# Editing a minibinder against an NAD(P)-binding domain-containing protein

The target, an NAD(P)-binding domain-containing protein: MPDRSSFARPRLLIVGCGDVGMRLLPLLAGKFRVFALTSQPERRAELRALGAVPLVADLDRPATLTRLRRLAPWVLHLAPPQPDGEHDRRTRHLAAALGKVERMVYVSTSGVYGDCGGALVHEHRPVAPRNARARRRVDAERILRAWALASGASLSILRVPGIYADDRLPLRRLEQGTPALRAEDDVYTSHVHADDLARIVLASLQRGRAGRVVHAVDRTRMKMADYFDAVADAFGMHRPPRLARADLEGAVSPMLLSFMSESRQLDDTRLRRELRVRLRHPDVATTLARLRAA

The starting binder, 75 residues long: MKFDIENLTEEDREEIRKIVNKKMEKIMKKIFEQFKKEGISDDEQWEFGDKVSDVISAILDGEKLLKAFLRIVQK

Backbone model:
Amino acid sequence: MPDRSSFARPRLLIVGCGDVGMRLLPLLAGKFRVFALTSQPERRAELRALGAVPLVADLDRPATLTRLRRLAPWVLHLAPPQPDGEHDRRTRHLAAALGKVERMVYVSTSGVYGDCGGALVHEHRPVAPRNARARRRVDAERILRAWALASGASLSILRVPGIYADDRLPLRRLEQGTPALRAEDDVYTSHVHADDLARIVLASLQRGRAGRVVHAVDRTRMKMADYFDAVADAFGMHRPPRLARADLEGAVSPMLLSFMSESRQLDDTRLRRELRVRLRHPDVATTLARLRAA
Amino acid sequence: MKFDIENLTEEDREEIRKIVNKKMEKIMKKIFEQFKKEGISDDEQWEFGDKVSDVISAILDGEKLLKAFLRIVQK
């Protein structure tokens, strides 16, 4: 007899099935009937191979989104804003296209906090975006809060710091000799392994509370240049040269300089106590030790 | 420190955010310490903190609300 339990599985829509979305698909198997939205028709075969039903639509073209209405009660919004402007047009179009939705998890960024002077940041800290990229994320959060209030949906927000993985390390930057800041000018950065981020997204869907913000962060406590030194050491590469902040102008891209201008550490208490995720990659040092031994 | 309310620059806004966030960090730490002494649950503490954060963020990011707030504070 055919197994009718798979026919009764709740539907789940993934909006923006990139690196993290692809890591989520194996975790969702057997739990949900997964629809994956993509603007790239060529990705249909790979999404099907991972057990998703591909939906070709474009968040930049609202008329393509009509199929999303009442498609799924559960939504994972992983898509970044478009790369321009002060507002997240893609999230606005998505919110307008969705019908009845019971639960949404939105993947936002720790960039919404701006510079915190190296402080340990809790999720109740007010946002202070310093650039258009962060302002688009703040706009997305506000659009979704208003949408959740109006529709009655349960919205959970994850604020995510620097994502890394076994295959997402700054090796090219190290090969190119891109300079880093001297210790007295350097900034704290937070991290999360992409496989753990996928597990955190699933945990937020399953156990997240309506209206809650949670940091999707590991236990790493490092300044940015110390992170690059650690990667360089693990791979037998030269450590980056260290420069004063004033000397980095023109030596690194404006985007990289903006990240070097924001110092913050993210608290993980909500992740541990509410979402109760046991990290498989608890910090950068553990991952690098494993990779060195392989 | 006084700001030219009618001609706030982005530098002024950044300084205001720093001042407010530093004061809020100190105040919220004291409030949450008291909540723990009184046995208030993590869920209730976090809901309270998030609602305060939303209000402050809306004031700091709004043009009209920020100007109104500064007119009150900078007497």

Two binder helices meet an arginine-rich site. Both lie against a target loop running from H122 to R130, and helix 2 also reaches the target's R142, R209, R212, R270 and R273. All structures and binding effects here come from computation rather than measurement. Each step edits the template, meaning the best design so far.

## E14P

Is the binder weaker or stronger with E14P? Stronger, by prediction. On helix 1, E14 packs against target R130 and forms a salt bridge with it; proline keeps only the packing. Elsewhere, binder K18 pairs with target D115, and binder N21 and E25 gain hydrogen bonds, while helix 2 loses some polar contacts. Proline may reseat helix 1 favorably. The edit enters the template.

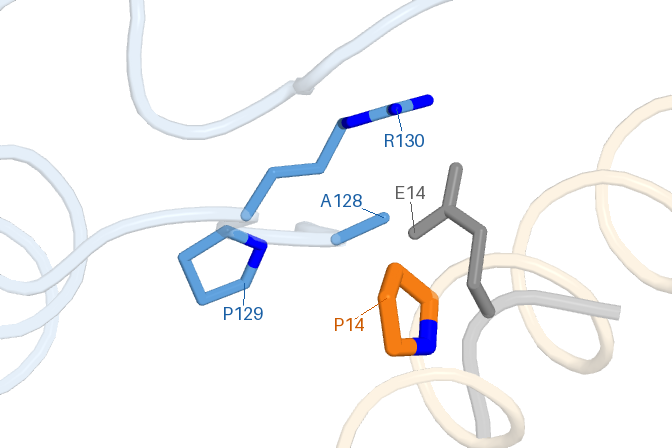
E14P beside target P129 and R130, with the old side chain gray, the new one orange and target residues blue. These views use one predicted model apiece and draw its polar contacts as dashes; the description keeps to bonds found in a majority of the models.

## N21Q

How would N21Q change engagement with the target? It greatly weakens modelled engagement. Glutamine keeps this helix 1 residue's hydrogen bond to the target's P126 backbone and also reaches Y113 and A128. However, binder P14 leaves target R130, and binder E25 loses its bonds to target H122 and H124. The extra length seems to win local contacts by disturbing others along the helix.

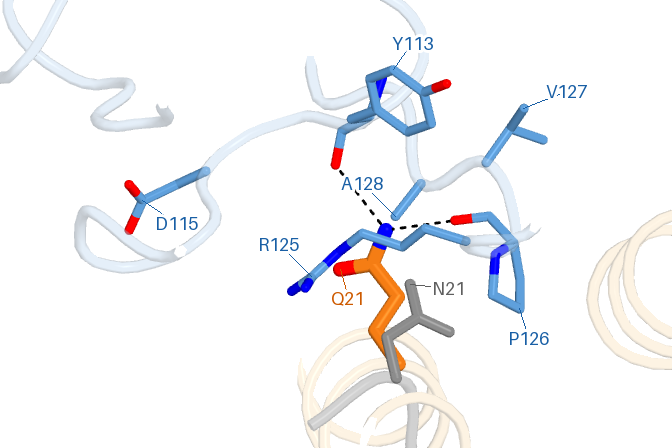
N21Q with target Y113, R125, P126 and A128.

## W46H

Does W46H make the binder less effective? Yes, it is predicted to bind far less well. From helix 2, W46 rests against target R212, R270 and E274. Histidine still meets both arginines and hydrogen-bonds to E274, but its small ring probably cannot replace the broad surface that tryptophan offers these long side chains.

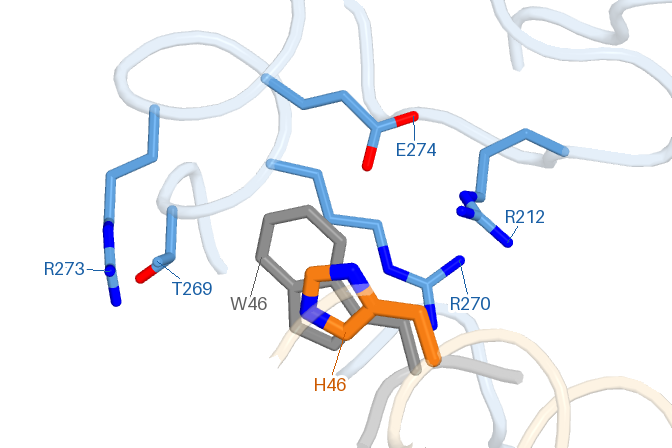
W46H among target R212, R270 and E274.

## I56W

Which way does binding move with I56W? Predicted binding stays about flat. Either side chain on helix 2 lies against target P126, and polar contacts elsewhere are both gained and lost. The larger ring apparently adds little, so the template keeps I56.

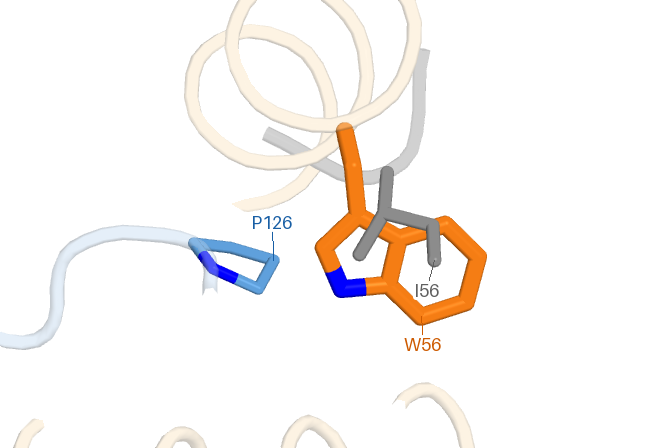
I56W next to target P126.

## D50E

Does D50E give a weaker or a stronger binder? A far weaker one, as computed. D50, on helix 2, forms a salt bridge with target R270. With glutamate, the binder adopts a different pose, in which E50 touches the target's V53 instead. Since the charge is unchanged, aspartate's shorter reach appears to matter.

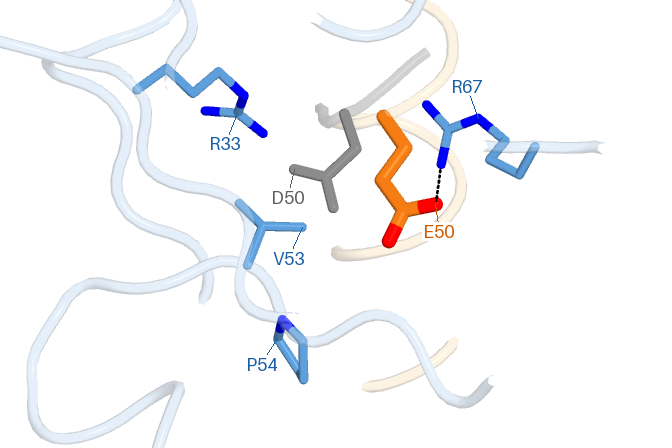
D50E near target V53 and P54, with the old binder laid onto the new pose.

## S57N

What would S57N do to engagement? It strengthens predicted engagement. Serine on helix 2 only grazes target P126 and V127, whereas asparagine packs against P126 and hydrogen-bonds to the V127 backbone. Binder R17 gains a bond to that backbone too. The longer amide plausibly closes a gap to the loop, and the template now carries E14P+S57N.

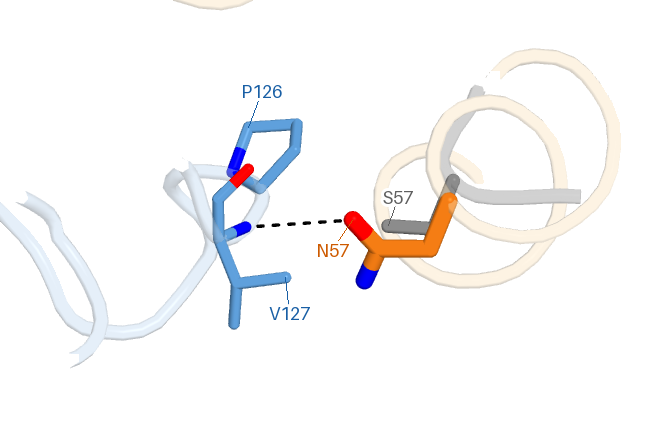
S57N beside target P126 and V127.

## D50N

Is the binder less effective with D50N? Yes, much less so in the prediction. Asparagine has aspartate's size but lacks the charge for a salt bridge with target R270, and no reliable placement of the binder emerges. Together with D50E, this suggests that the position needs both negative charge and a short side chain.

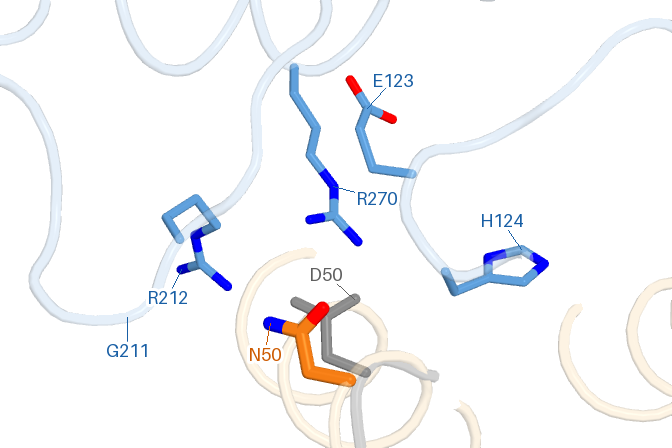
D50N near target H124, R212 and R270, with the variant laid onto the earlier design's pose.

## E25D

In which direction does E25D move binding? Hardly anywhere, as modelled. The helix 1 glutamate hydrogen-bonds to target H122 and H124, while aspartate forms a salt bridge with target R125 instead. The exchange looks roughly even, and E25 stays.

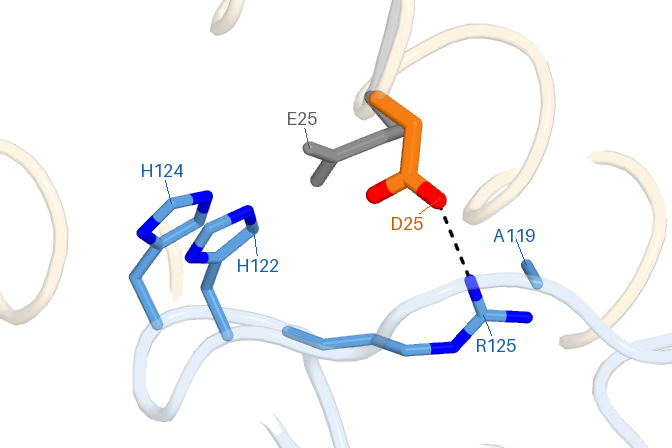
E25D with target H122, H124 and R125.

## D42E

Weaker or stronger with D42E? Neither, by prediction. Both acids on helix 2 pair with target R273, and glutamate adds some packing against it. This salt bridge seems to tolerate extra length, unlike the one at binder position 50. The template retains D42.

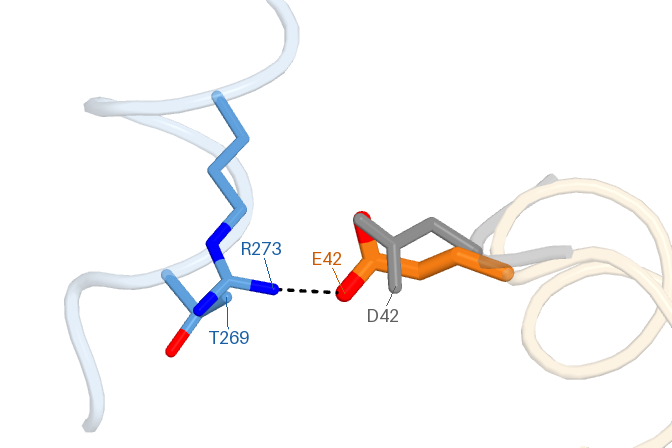
D42E beside target T269 and R273.

## R17L

How would R17L alter the binder's hold on the target? It weakens the predicted hold. Leucine on helix 1 preserves the packing against target A128 and removes a positive charge near target R142, but its side chain cannot hydrogen-bond to the target's V127 backbone. That bond likely outweighs any relief from repulsion.

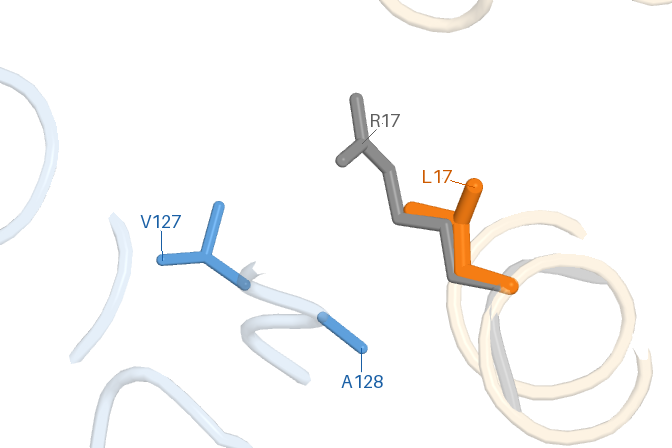
R17L next to target V127 and A128.

## F32N

Does F32N render the binder less effective? No, it is computed to be about equally effective. Phenylalanine on helix 1 leans on target H124, which asparagine scarcely reaches. Binder M24 and M28 now pack against that histidine, perhaps compensating. The edit is not carried forward.

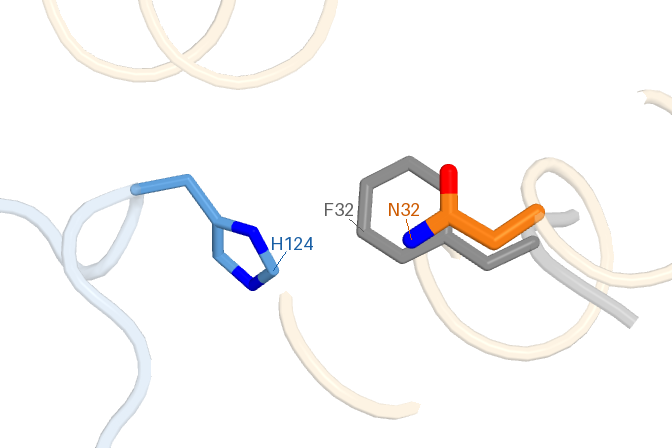
F32N beside target H124.

## R17Y

Where does binding go with R17Y? Downward, in the prediction. Tyrosine lies against target A128 and P129 but, like leucine, loses the bond to the V127 backbone. Binder K18 also parts from target D115, and binder N21 loses its bond to target P126. Added packing seems a poor substitute for these polar contacts.

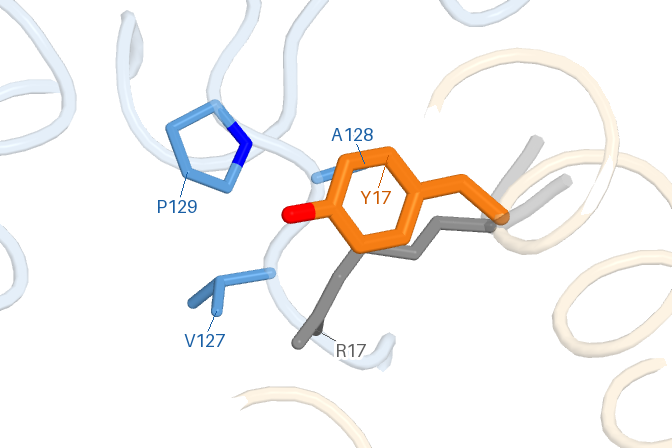
R17Y with target V127, A128 and P129.

## S53F

Is binding weaker or stronger with S53F? It is predicted to be far weaker. Serine on helix 2 touches target H124 and hydrogen-bonds to its backbone. Phenylalanine contacts target H124 and P126, but binder M24 and I56 come off P126, and binder N57 loses its bond to target V127. The ring probably wedges the binder away from the loop.

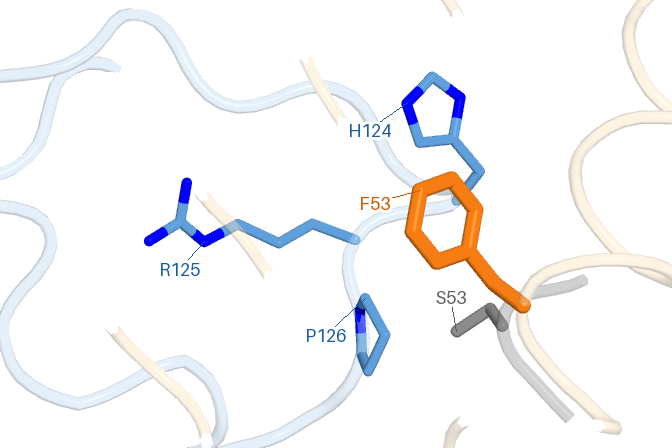
S53F against target H124, R125 and P126.

## E10D

How would E10D affect engagement? It leaves modelled engagement about unchanged. E10, on helix 1, pairs with target R135 but also sits near the like-charged target E86. Aspartate makes no lasting target contact, so the lost attraction and lost repulsion may cancel. E10 remains.

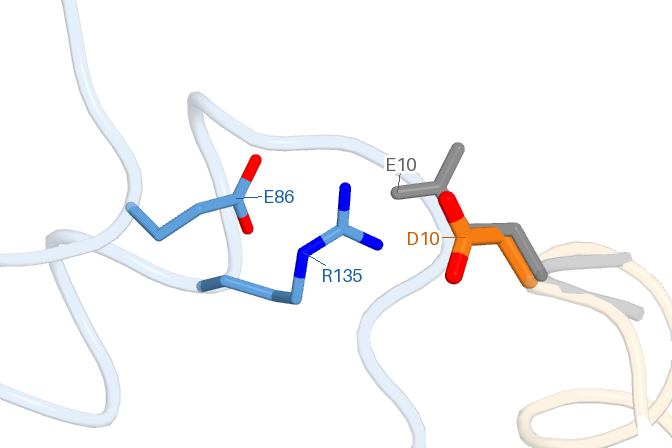
E10D with target E86 and R135.

## S53A

Does S53A leave the binder less effective? No, predicted binding is about the same. Alanine gives up the hydrogen bond to the target's H124 backbone while fitting against H124 and P126. Set beside S53F, this suggests that small size matters more than the hydroxyl. The template keeps serine.

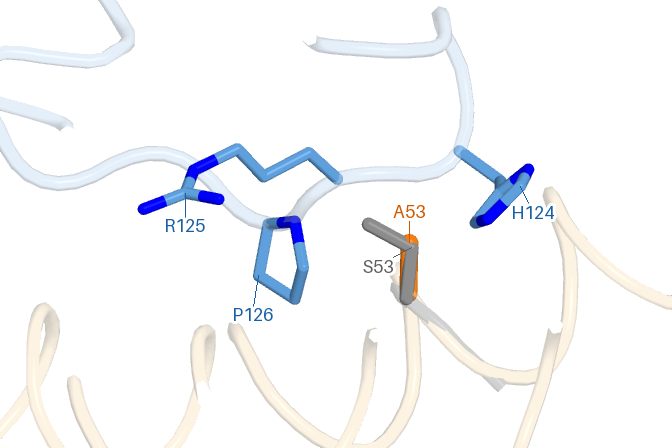
S53A against target H124, R125 and P126.

## M24E

Which direction does binding take with M24E? Sharply downward, as computed. Methionine on helix 1 rests on target P126. Glutamate still touches it and adds a hydrogen bond to target H124, but the pose shifts and binder K18 loses target D115. A charge is probably costly against the nonpolar proline ring, and M24 stays.

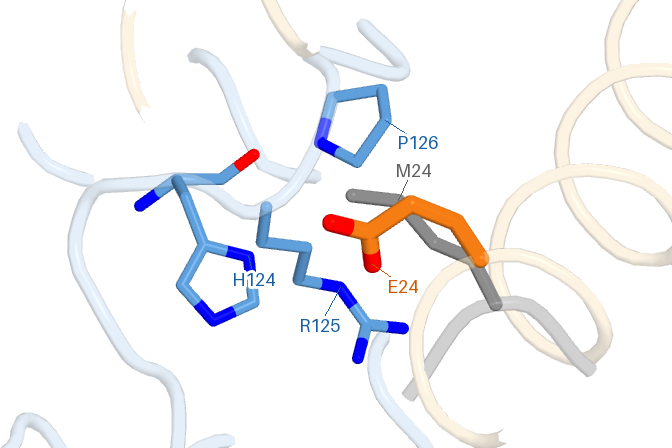
M24E near target H124, R125 and P126.

## What this target wants from a binder

The best design carries E14P+S57N and is predicted to bind far better than the start: MKFDIENLTEEDRPEIRKIVNKKMEKIMKKIFEQFKKEGISDDEQWEFGDKVSDVINAILDGEKLLKAFLRIVQK

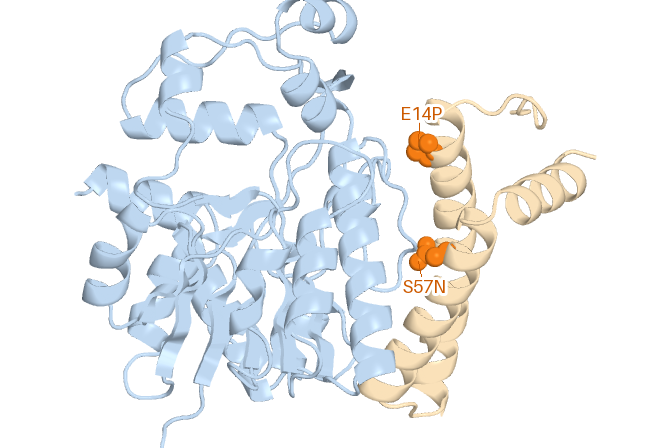
The whole final complex, with the target pale blue, the binder pale orange and the side chains changed by E14P+S57N as orange spheres.

On binder helix 2, the predictions favor a broad aromatic at 46 and specifically aspartate at 50, both meeting target R270. Other binder acids, including D42, D43, E47 and D61, complement the site's arginines. Facing the target loop, binder position 53 does best kept small, and asparagine at 57 reaches the backbone.

On binder helix 1, they favor proline at 14, arginine at 17 and asparagine at 21, the latter pair bonding to the loop's backbone, with nonpolar methionine at 24 against target P126. Binder positions 10, 25, 32, 42 and 56 tolerate the one substitution tried at each, without predicted gain.

The changes to avoid, by these predictions, are bulk at 53, an acid at 24, a longer amide at 21, a small polar ring at 46, leucine or tyrosine at 17, and even conservative replacements at 50. A new hydrogen bond or packing contact is favored mainly when the rest of the interface stays well seated.